A nanobody against a TRASH domain-containing protein

The starting design was a 122-residue nanobody, with CDR1 and CDR3 resting against helices and a methionine-bearing loop of a TRASH domain-containing protein from the Terrabacteria group. All structures and outcomes here came from computation, not from experiment.

Target: MGKTIALAVMAAFLAGGALAGPKDKSKPIAKLTEVTVCPMMGNKVVGQGGGTATFKNYRVHFCCSGCKPAFETLTAAEKERKIKIALKKQNKKS

Starting design: QVQLVESGGGLVQAGGSLRLSCAASGLPLSFYATGWFRQAPGKEREFVAAIIGFNRTKYADSVKGRFTISRDNSKNTQYLQMNSLKPEDTAVYYCAASDDYDSLEEEDAHYWGQGTQVTVSS

Predicted starting complex, target first:
Amino acid sequence: MGKTIALAVMAAFLAGGALAGPKDKSKPIAKLTEVTVCPMMGNKVVGQGGGTATFKNYRVHFCCSGCKPAFETLTAAEKERKIKIALKKQNKKS
Amino acid sequence: QVQLVESGGGLVQAGGSLRLSCAASGLPLSFYATGWFRQAPGKEREFVAAIIGFNRTKYADSVKGRFTISRDNSKNTQYLQMNSLKPEDTAVYYCAASDDYDSLEEEDAHYWGQGTQVTVSS
Repeated sequence: MGKTIALAVMAAFLAGGALAGPKDKSKPIAKLTEVTVCPMMGNKVVGQGGGTATFKNYRVHFCCSGCKPAFETLTAAEKERKIKIALKKQNKKS
Repeated sequence: QVQLVESGGGLVQAGGSLRLSCAASGLPLSFYATGWFRQAPGKEREFVAAIIGFNRTKYADSVKGRFTISRDNSKNTQYLQMNSLKPEDTAVYYCAASDDYDSLEEEDAHYWGQGTQVTVSS
């Protein structure tokens, strides 16, 4: 189960308020997978970086301000490929 | 849609030079690992040179010191300057780009050009 389990922990991040329980089928934040390696330049994002974007069930973090606009010009297939690569890097140890 | 178009190939005598270009459209090369592979008849395609990460270059041992890869992001074009050419450099040269900014592996390169023939006569 390696570092992939860390993404599941983030999916359980919103356990409060009216969305506290997993009883509501609309749990968009509970479904979001955090992508903390920038898919455009491969850098681990620390702090706020260059912002975030939501794509399907992912919240994507960017390392620089130019990365988000560039990502948003990609096709859905291109975004998916870059996110998968970023997730593999995010889950690996050095 | 994405296109990589190579040019600059041709016939040259041993010891000569050629400069290959790869113009990209639909893909800003600065956000990709990019480079060149080559394939001689009857041989497997092999890595030649790449620009990966932020401005790092890599070369196959067989071309190091003779070939120089560069990229002009304002023209969205990469180049391979090939000096001191040898008959064993004869191959079809392919421009390639990988979605992985840090690595250009043949199996992970998603974008390829059509290839340009380089022939080095002895």

Residues were numbered sequentially along each chain, not by an antibody scheme. In CDR1, F31 lay against target M40, M41 and A70, and Y32 against target K82. In CDR3, D99 formed a salt bridge with target R81, while D100 and D102 paired with target K89. Binder Y101 touched target M41, H110 hydrogen-bonded to target R81, and Y111 to target E78 and R81.

1. The first mutant combined P28R in CDR1 with F54K in CDR2, and the calculation favored it. Neither position touched the target steadily, before or after. Elsewhere, binder Y32 gained a hydrogen bond to target E78, and F31 lost its backbone bond to target K82. These shifts offered no clear explanation. Both swaps were carried forward.

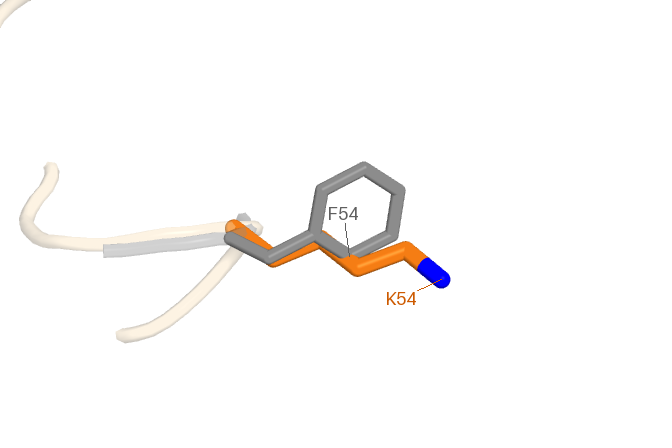
Close-up of F54K, with no target residue near enough to draw; in close-ups, old side chains are gray, new ones orange and target residues blue. Throughout, dashed lines are the polar contacts of just the one model drawn; the discussion ignores those that don't recur across predictions.

2. Y101R with D102G, both in CDR3, was neither favored nor disfavored. The arginine still leaned on target M41 and added a hydrogen bond to its backbone, while glycine gave up the salt bridge to target K89. Gain and loss may have cancelled. The best design so far stayed unchanged.

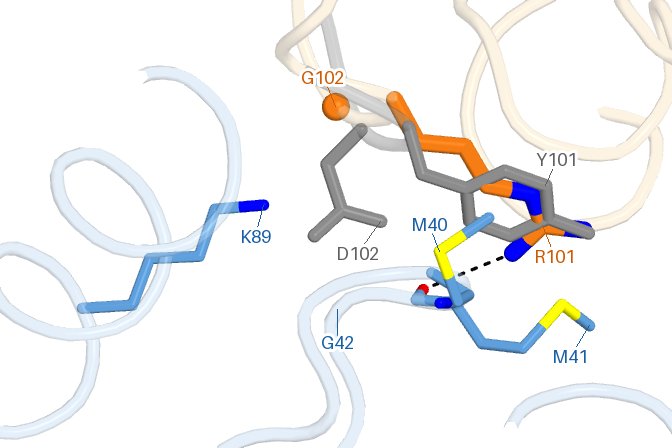
Y101R and D102G with target M40, M41, G42 and K89.

3. D99H, alone, was strongly disfavored. Histidine lay against target E78, R81 and K82 and kept the backbone hydrogen bond to K82, but the salt bridge to R81 disappeared. Touching more residues apparently could not replace a compact acid paired with that arginine.

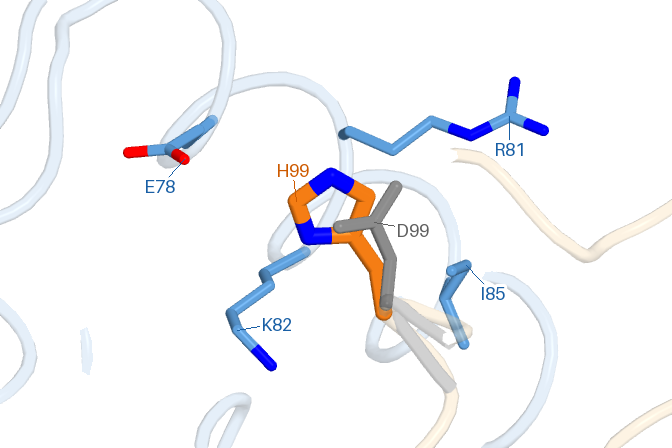
D99H with target E78, R81, K82 and I85.

4. The calculation disfavored F31L. Phenylalanine had spread across target M40, M41, C67 and A70, whereas leucine reached only M40 among them. Both side chains are hydrophobic, so the patch probably needed the breadth of the ring.

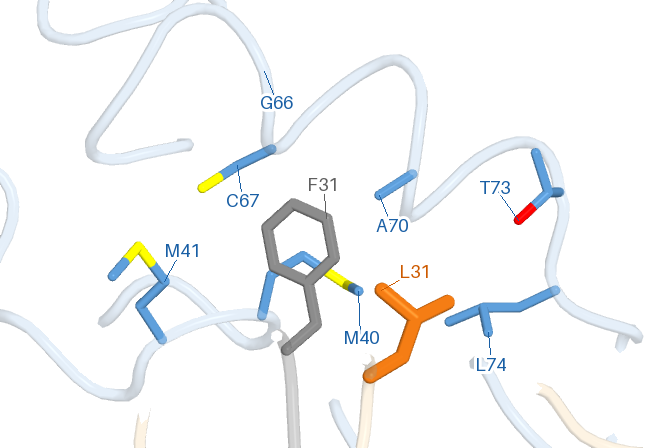
F31L with target M40, M41, C67, A70 and their neighbors.

5. Y32R together with D100Y was strongly disfavored. Y32 had rested on target E78 and K82, and D100 had touched target I85 while pairing with K89. The mutant could not be placed reliably on the target, so its new contacts were unknown.

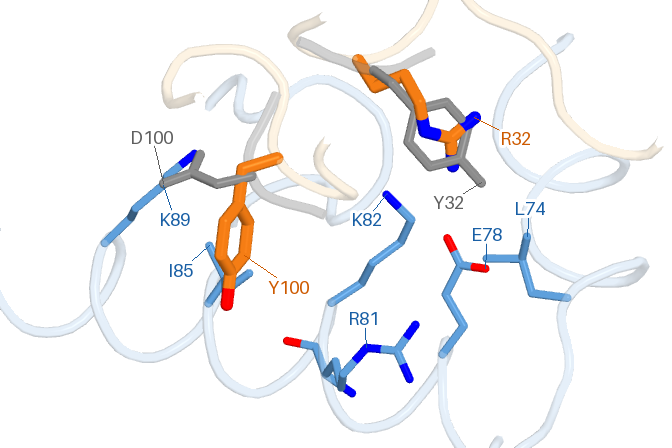
Y32R and D100Y, laid onto the earlier design's pose, with target L74, E78, R81, K82, I85 and K89.

6. Y32R by itself was disfavored. Arginine made a salt bridge with target E78, but it lost the ring's packing and brought a positive charge close to target K82, which plausibly outweighed the new pair. The setback was smaller than in the previous mutant, suggesting that D100Y had added damage of its own.

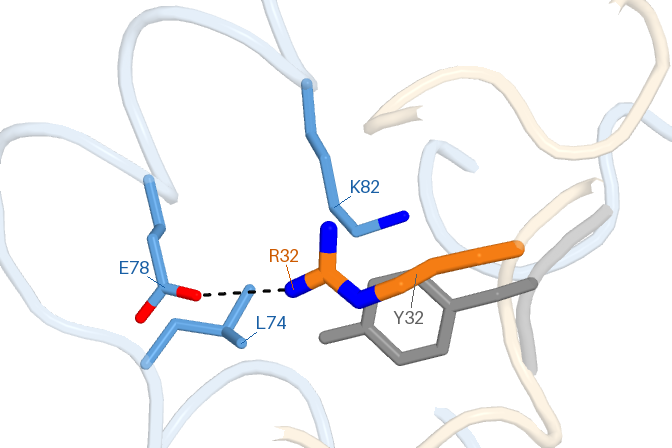
Y32R with target L74, E78 and K82.

7. Next came D99V with D102T, which the calculation disfavored heavily. These swaps removed the acids that had paired with target R81 and K89. No dependable pose emerged, so the lost charge pairing was a likely cause, though it could not be apportioned between them.

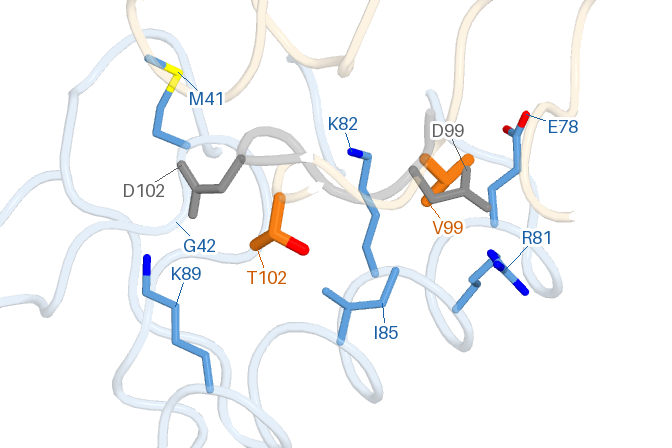
D99V and D102T with target M41, R81, K82, K89 and nearby residues.

8. Y101V was favored by the calculation. Valine touched target M41 just as tyrosine had, so this contact did not seem to require a ring. Binder F31 regained its backbone hydrogen bond to target K82, while Y32 let go of target E78. The same shifts had accompanied the second mutant without benefit, leaving the gain largely unexplained. V101 joined the best design so far.

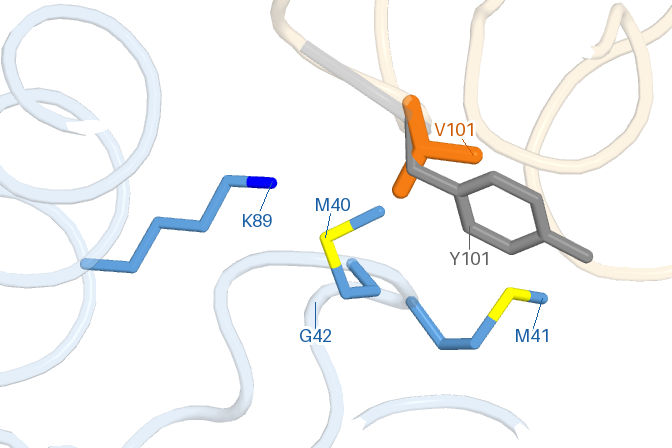
Y101V with target M40, M41, G42 and K89.

9. Pairing D102E with Y111F gave a strongly disfavored mutant. Glutamate preserved the salt bridge to target K89 but no longer packed against it. Phenylalanine, lacking tyrosine's hydroxyl, lost the hydrogen bonds to target E78 and R81 and only grazed R81. Either conservative swap could have been costly.

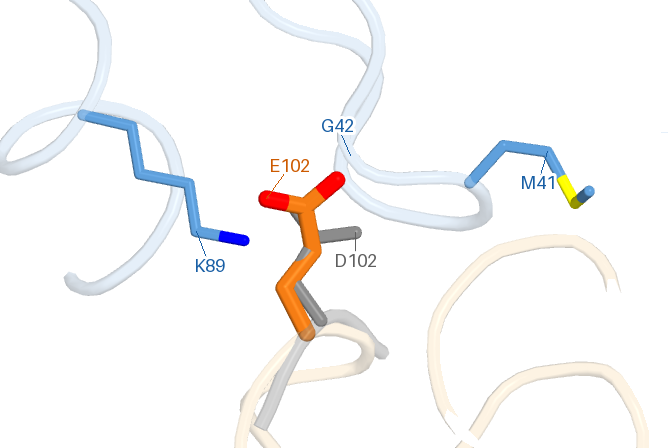
D102E with target M41, G42 and K89.

10. D99L with H110R was also strongly disfavored. Leucine packed against target R81 and K82 but could form no salt bridge. The new arginine put its positive charge near target R81, and binder Y111 lost its hydrogen bond there. R81 was thus left without its polar partners, a plausible source of the penalty.

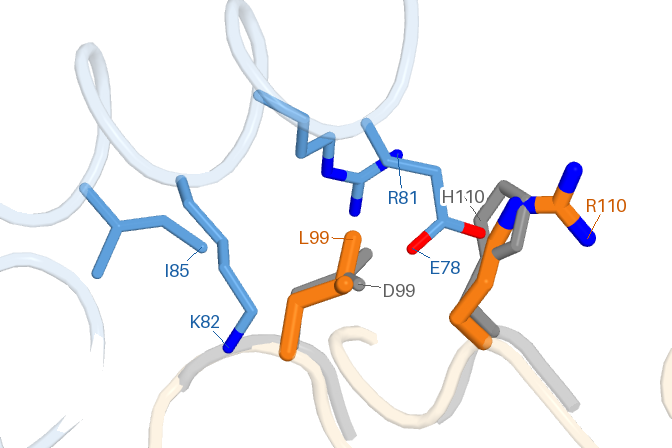
D99L and H110R with target E78, R81, K82 and I85.

11. The calculation came down heavily against F31Y with D102G. Tyrosine kept phenylalanine's contacts with target M40, M41 and A70, while glycine barely reached target K89. D102G had been tolerated alongside Y101R, so either the hydroxyl was unwelcome on the hydrophobic patch or the lost salt bridge mattered more here.

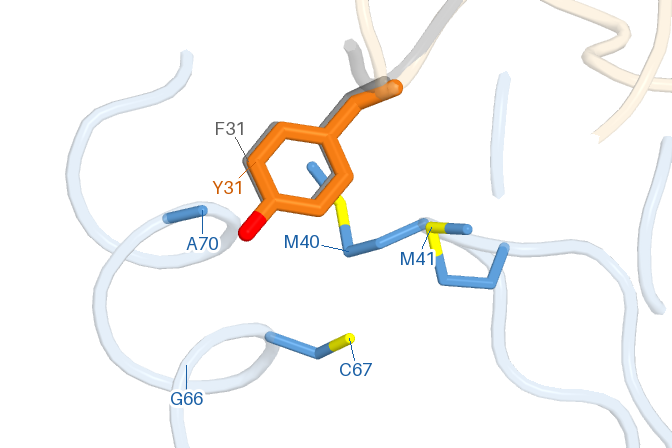
F31Y with target M40, M41, G66, C67 and A70.

12. F31Y with Y111F was strongly disfavored too. In effect, a hydroxyl was added at the hydrophobic patch and removed at the charged one. Y31 lost touch with target M41, and F111 made no hydrogen bonds to target E78 or R81. Their separate costs remained unknown.

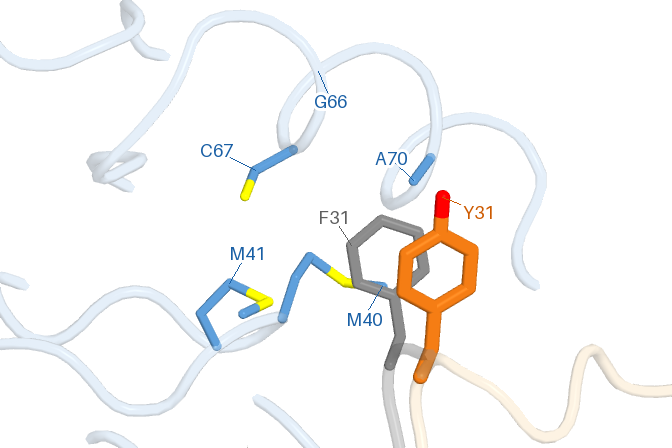
F31Y beside target M40, M41, G66, C67 and A70.

13. G53R in CDR2, combined with D100K, was disfavored by a wide margin. Where glycine had made no steady contact, arginine reached target G42 and hydrogen-bonded to N43, but also approached the positive K89. Lysine kept the contact with target I85 and lost the salt bridge to K89, and binder V101 left target M41. Both swaps probably made the charge around K89 less hospitable.

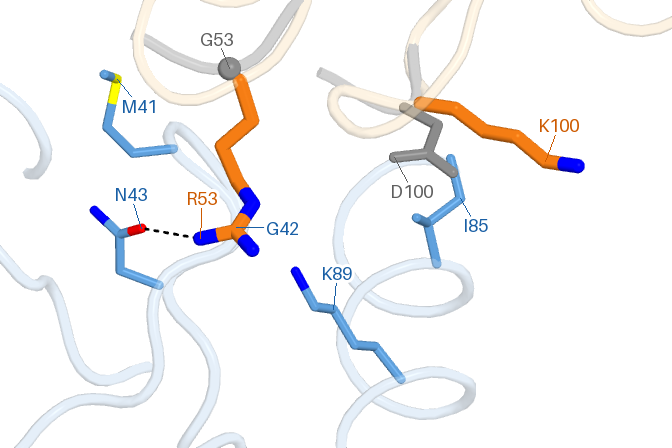
G53R and D100K with target M41, G42, N43, I85 and K89.

14. For D108N with H110R, both in CDR3, the calculation was favorable. Position 108 made no steady target contact in either form. Arginine packed against target R81, as histidine had, despite their like charges, and binder Y111 lost its hydrogen bond to target E78. The contacts did not account for the gain, and neither swap could be credited alone. Both entered the best design so far.

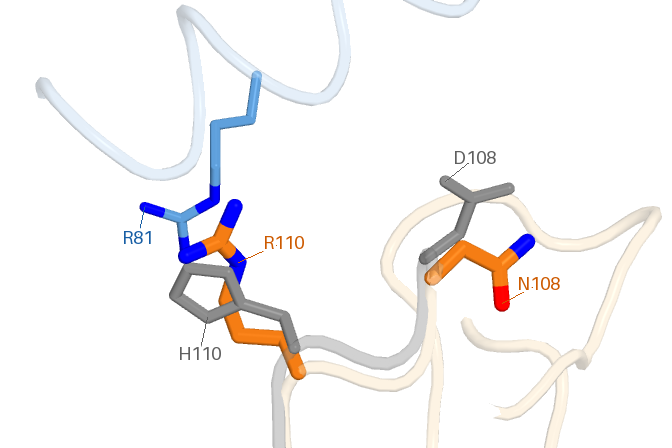
D108N and H110R with target R81.

15. L29I in CDR1 with R110Y left the calculation essentially indifferent. Position 29 stayed clear of the target. Tyrosine packed on target R81 and replaced the like-charge encounter with a hydrogen bond, suggesting that position 110 did not need a positive charge. Neither swap was kept.

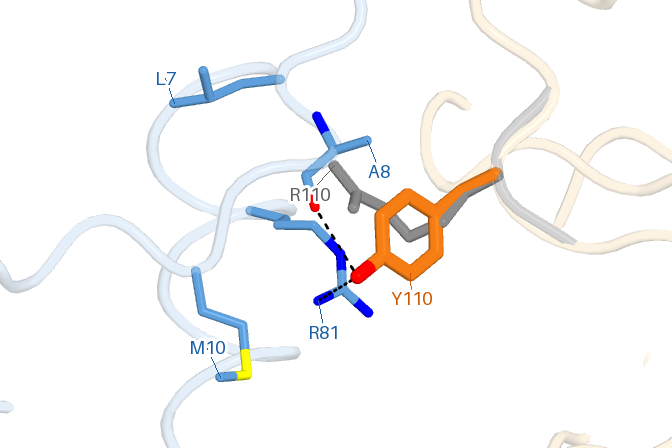
R110Y, with the old binder laid onto the new pose, and target L7, A8, M10 and R81.

16. F31Y with R110E was heavily disfavored. Y31 kept its packing and added a hydrogen bond to the backbone of target G66. Glutamate touched target R81 without forming a salt bridge. The contacts showed no obvious fault, but all three mutants carrying F31Y had fared poorly, which cast suspicion on that swap without isolating it.

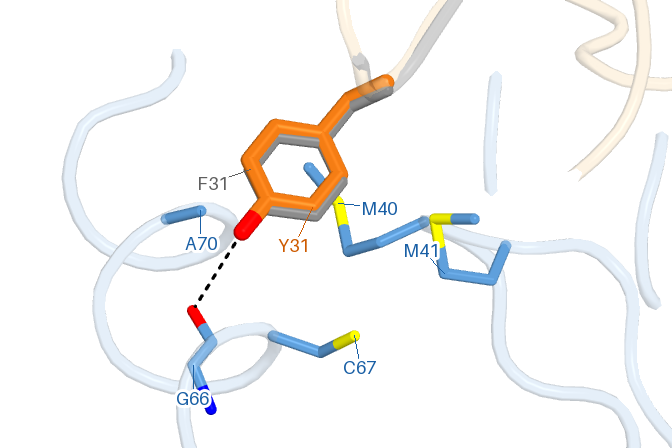
F31Y against target M40, M41, G66, C67 and A70.

17. D99E with R110H was disfavored by the calculation. Histidine still packed against target R81. Glutamate retained the salt bridge to R81, but the longer acid also pressed against the negative target E78. That crowding may have hurt, as may the reversal at position 110.

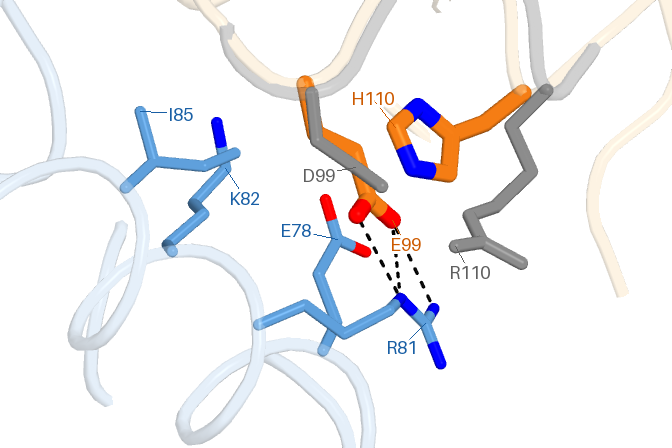
D99E and R110H with target E78, R81, K82 and I85.

The best design overall was the fourteenth mutant, carrying P28R, F54K, Y101V, D108N and H110R. The calculation favored it strongly over the start and predicted its interface with confidence.

Final design: QVQLVESGGGLVQAGGSLRLSCAASGLRLSFYATGWFRQAPGKEREFVAAIIGKNRTKYADSVKGRFTISRDNSKNTQYLQMNSLKPEDTAVYYCAASDDVDSLEEENARYWGQGTQVTVSS

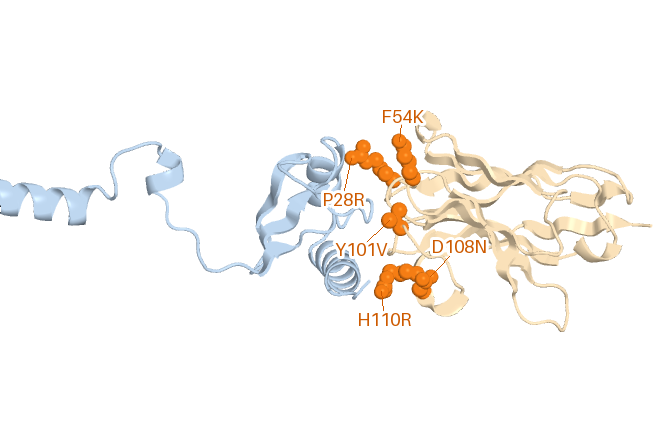
The final complex, with the target pale blue, the binder pale orange and side chains that differ from the start as orange spheres.

For this target, the predictions favored hydrophobic cover for the methionine loop and acids facing the basic helix. Binder position 31 did best as phenylalanine over target M40, M41 and A70, and a small valine at 101 served M41 better than tyrosine. Tyrosine at 32 was preferred to arginine beside target K82. Aspartate at 99, paired with target R81, had the clearest support among the acids. Aspartates at 100 and 102, facing target K89, and the Y111 hydroxyl, bonded to R81, also appeared worth keeping, although they were changed only in pairs of swaps. Position 110 seemed more permissive, accepting arginine or tyrosine against R81.

The predictions argued against shrinking or hydroxylating the ring at 31, removing or lengthening the acid at 99, and crowding target K82 or K89 with positive charge. An extra hydrogen bond or salt bridge was no guarantee of a better predicted design.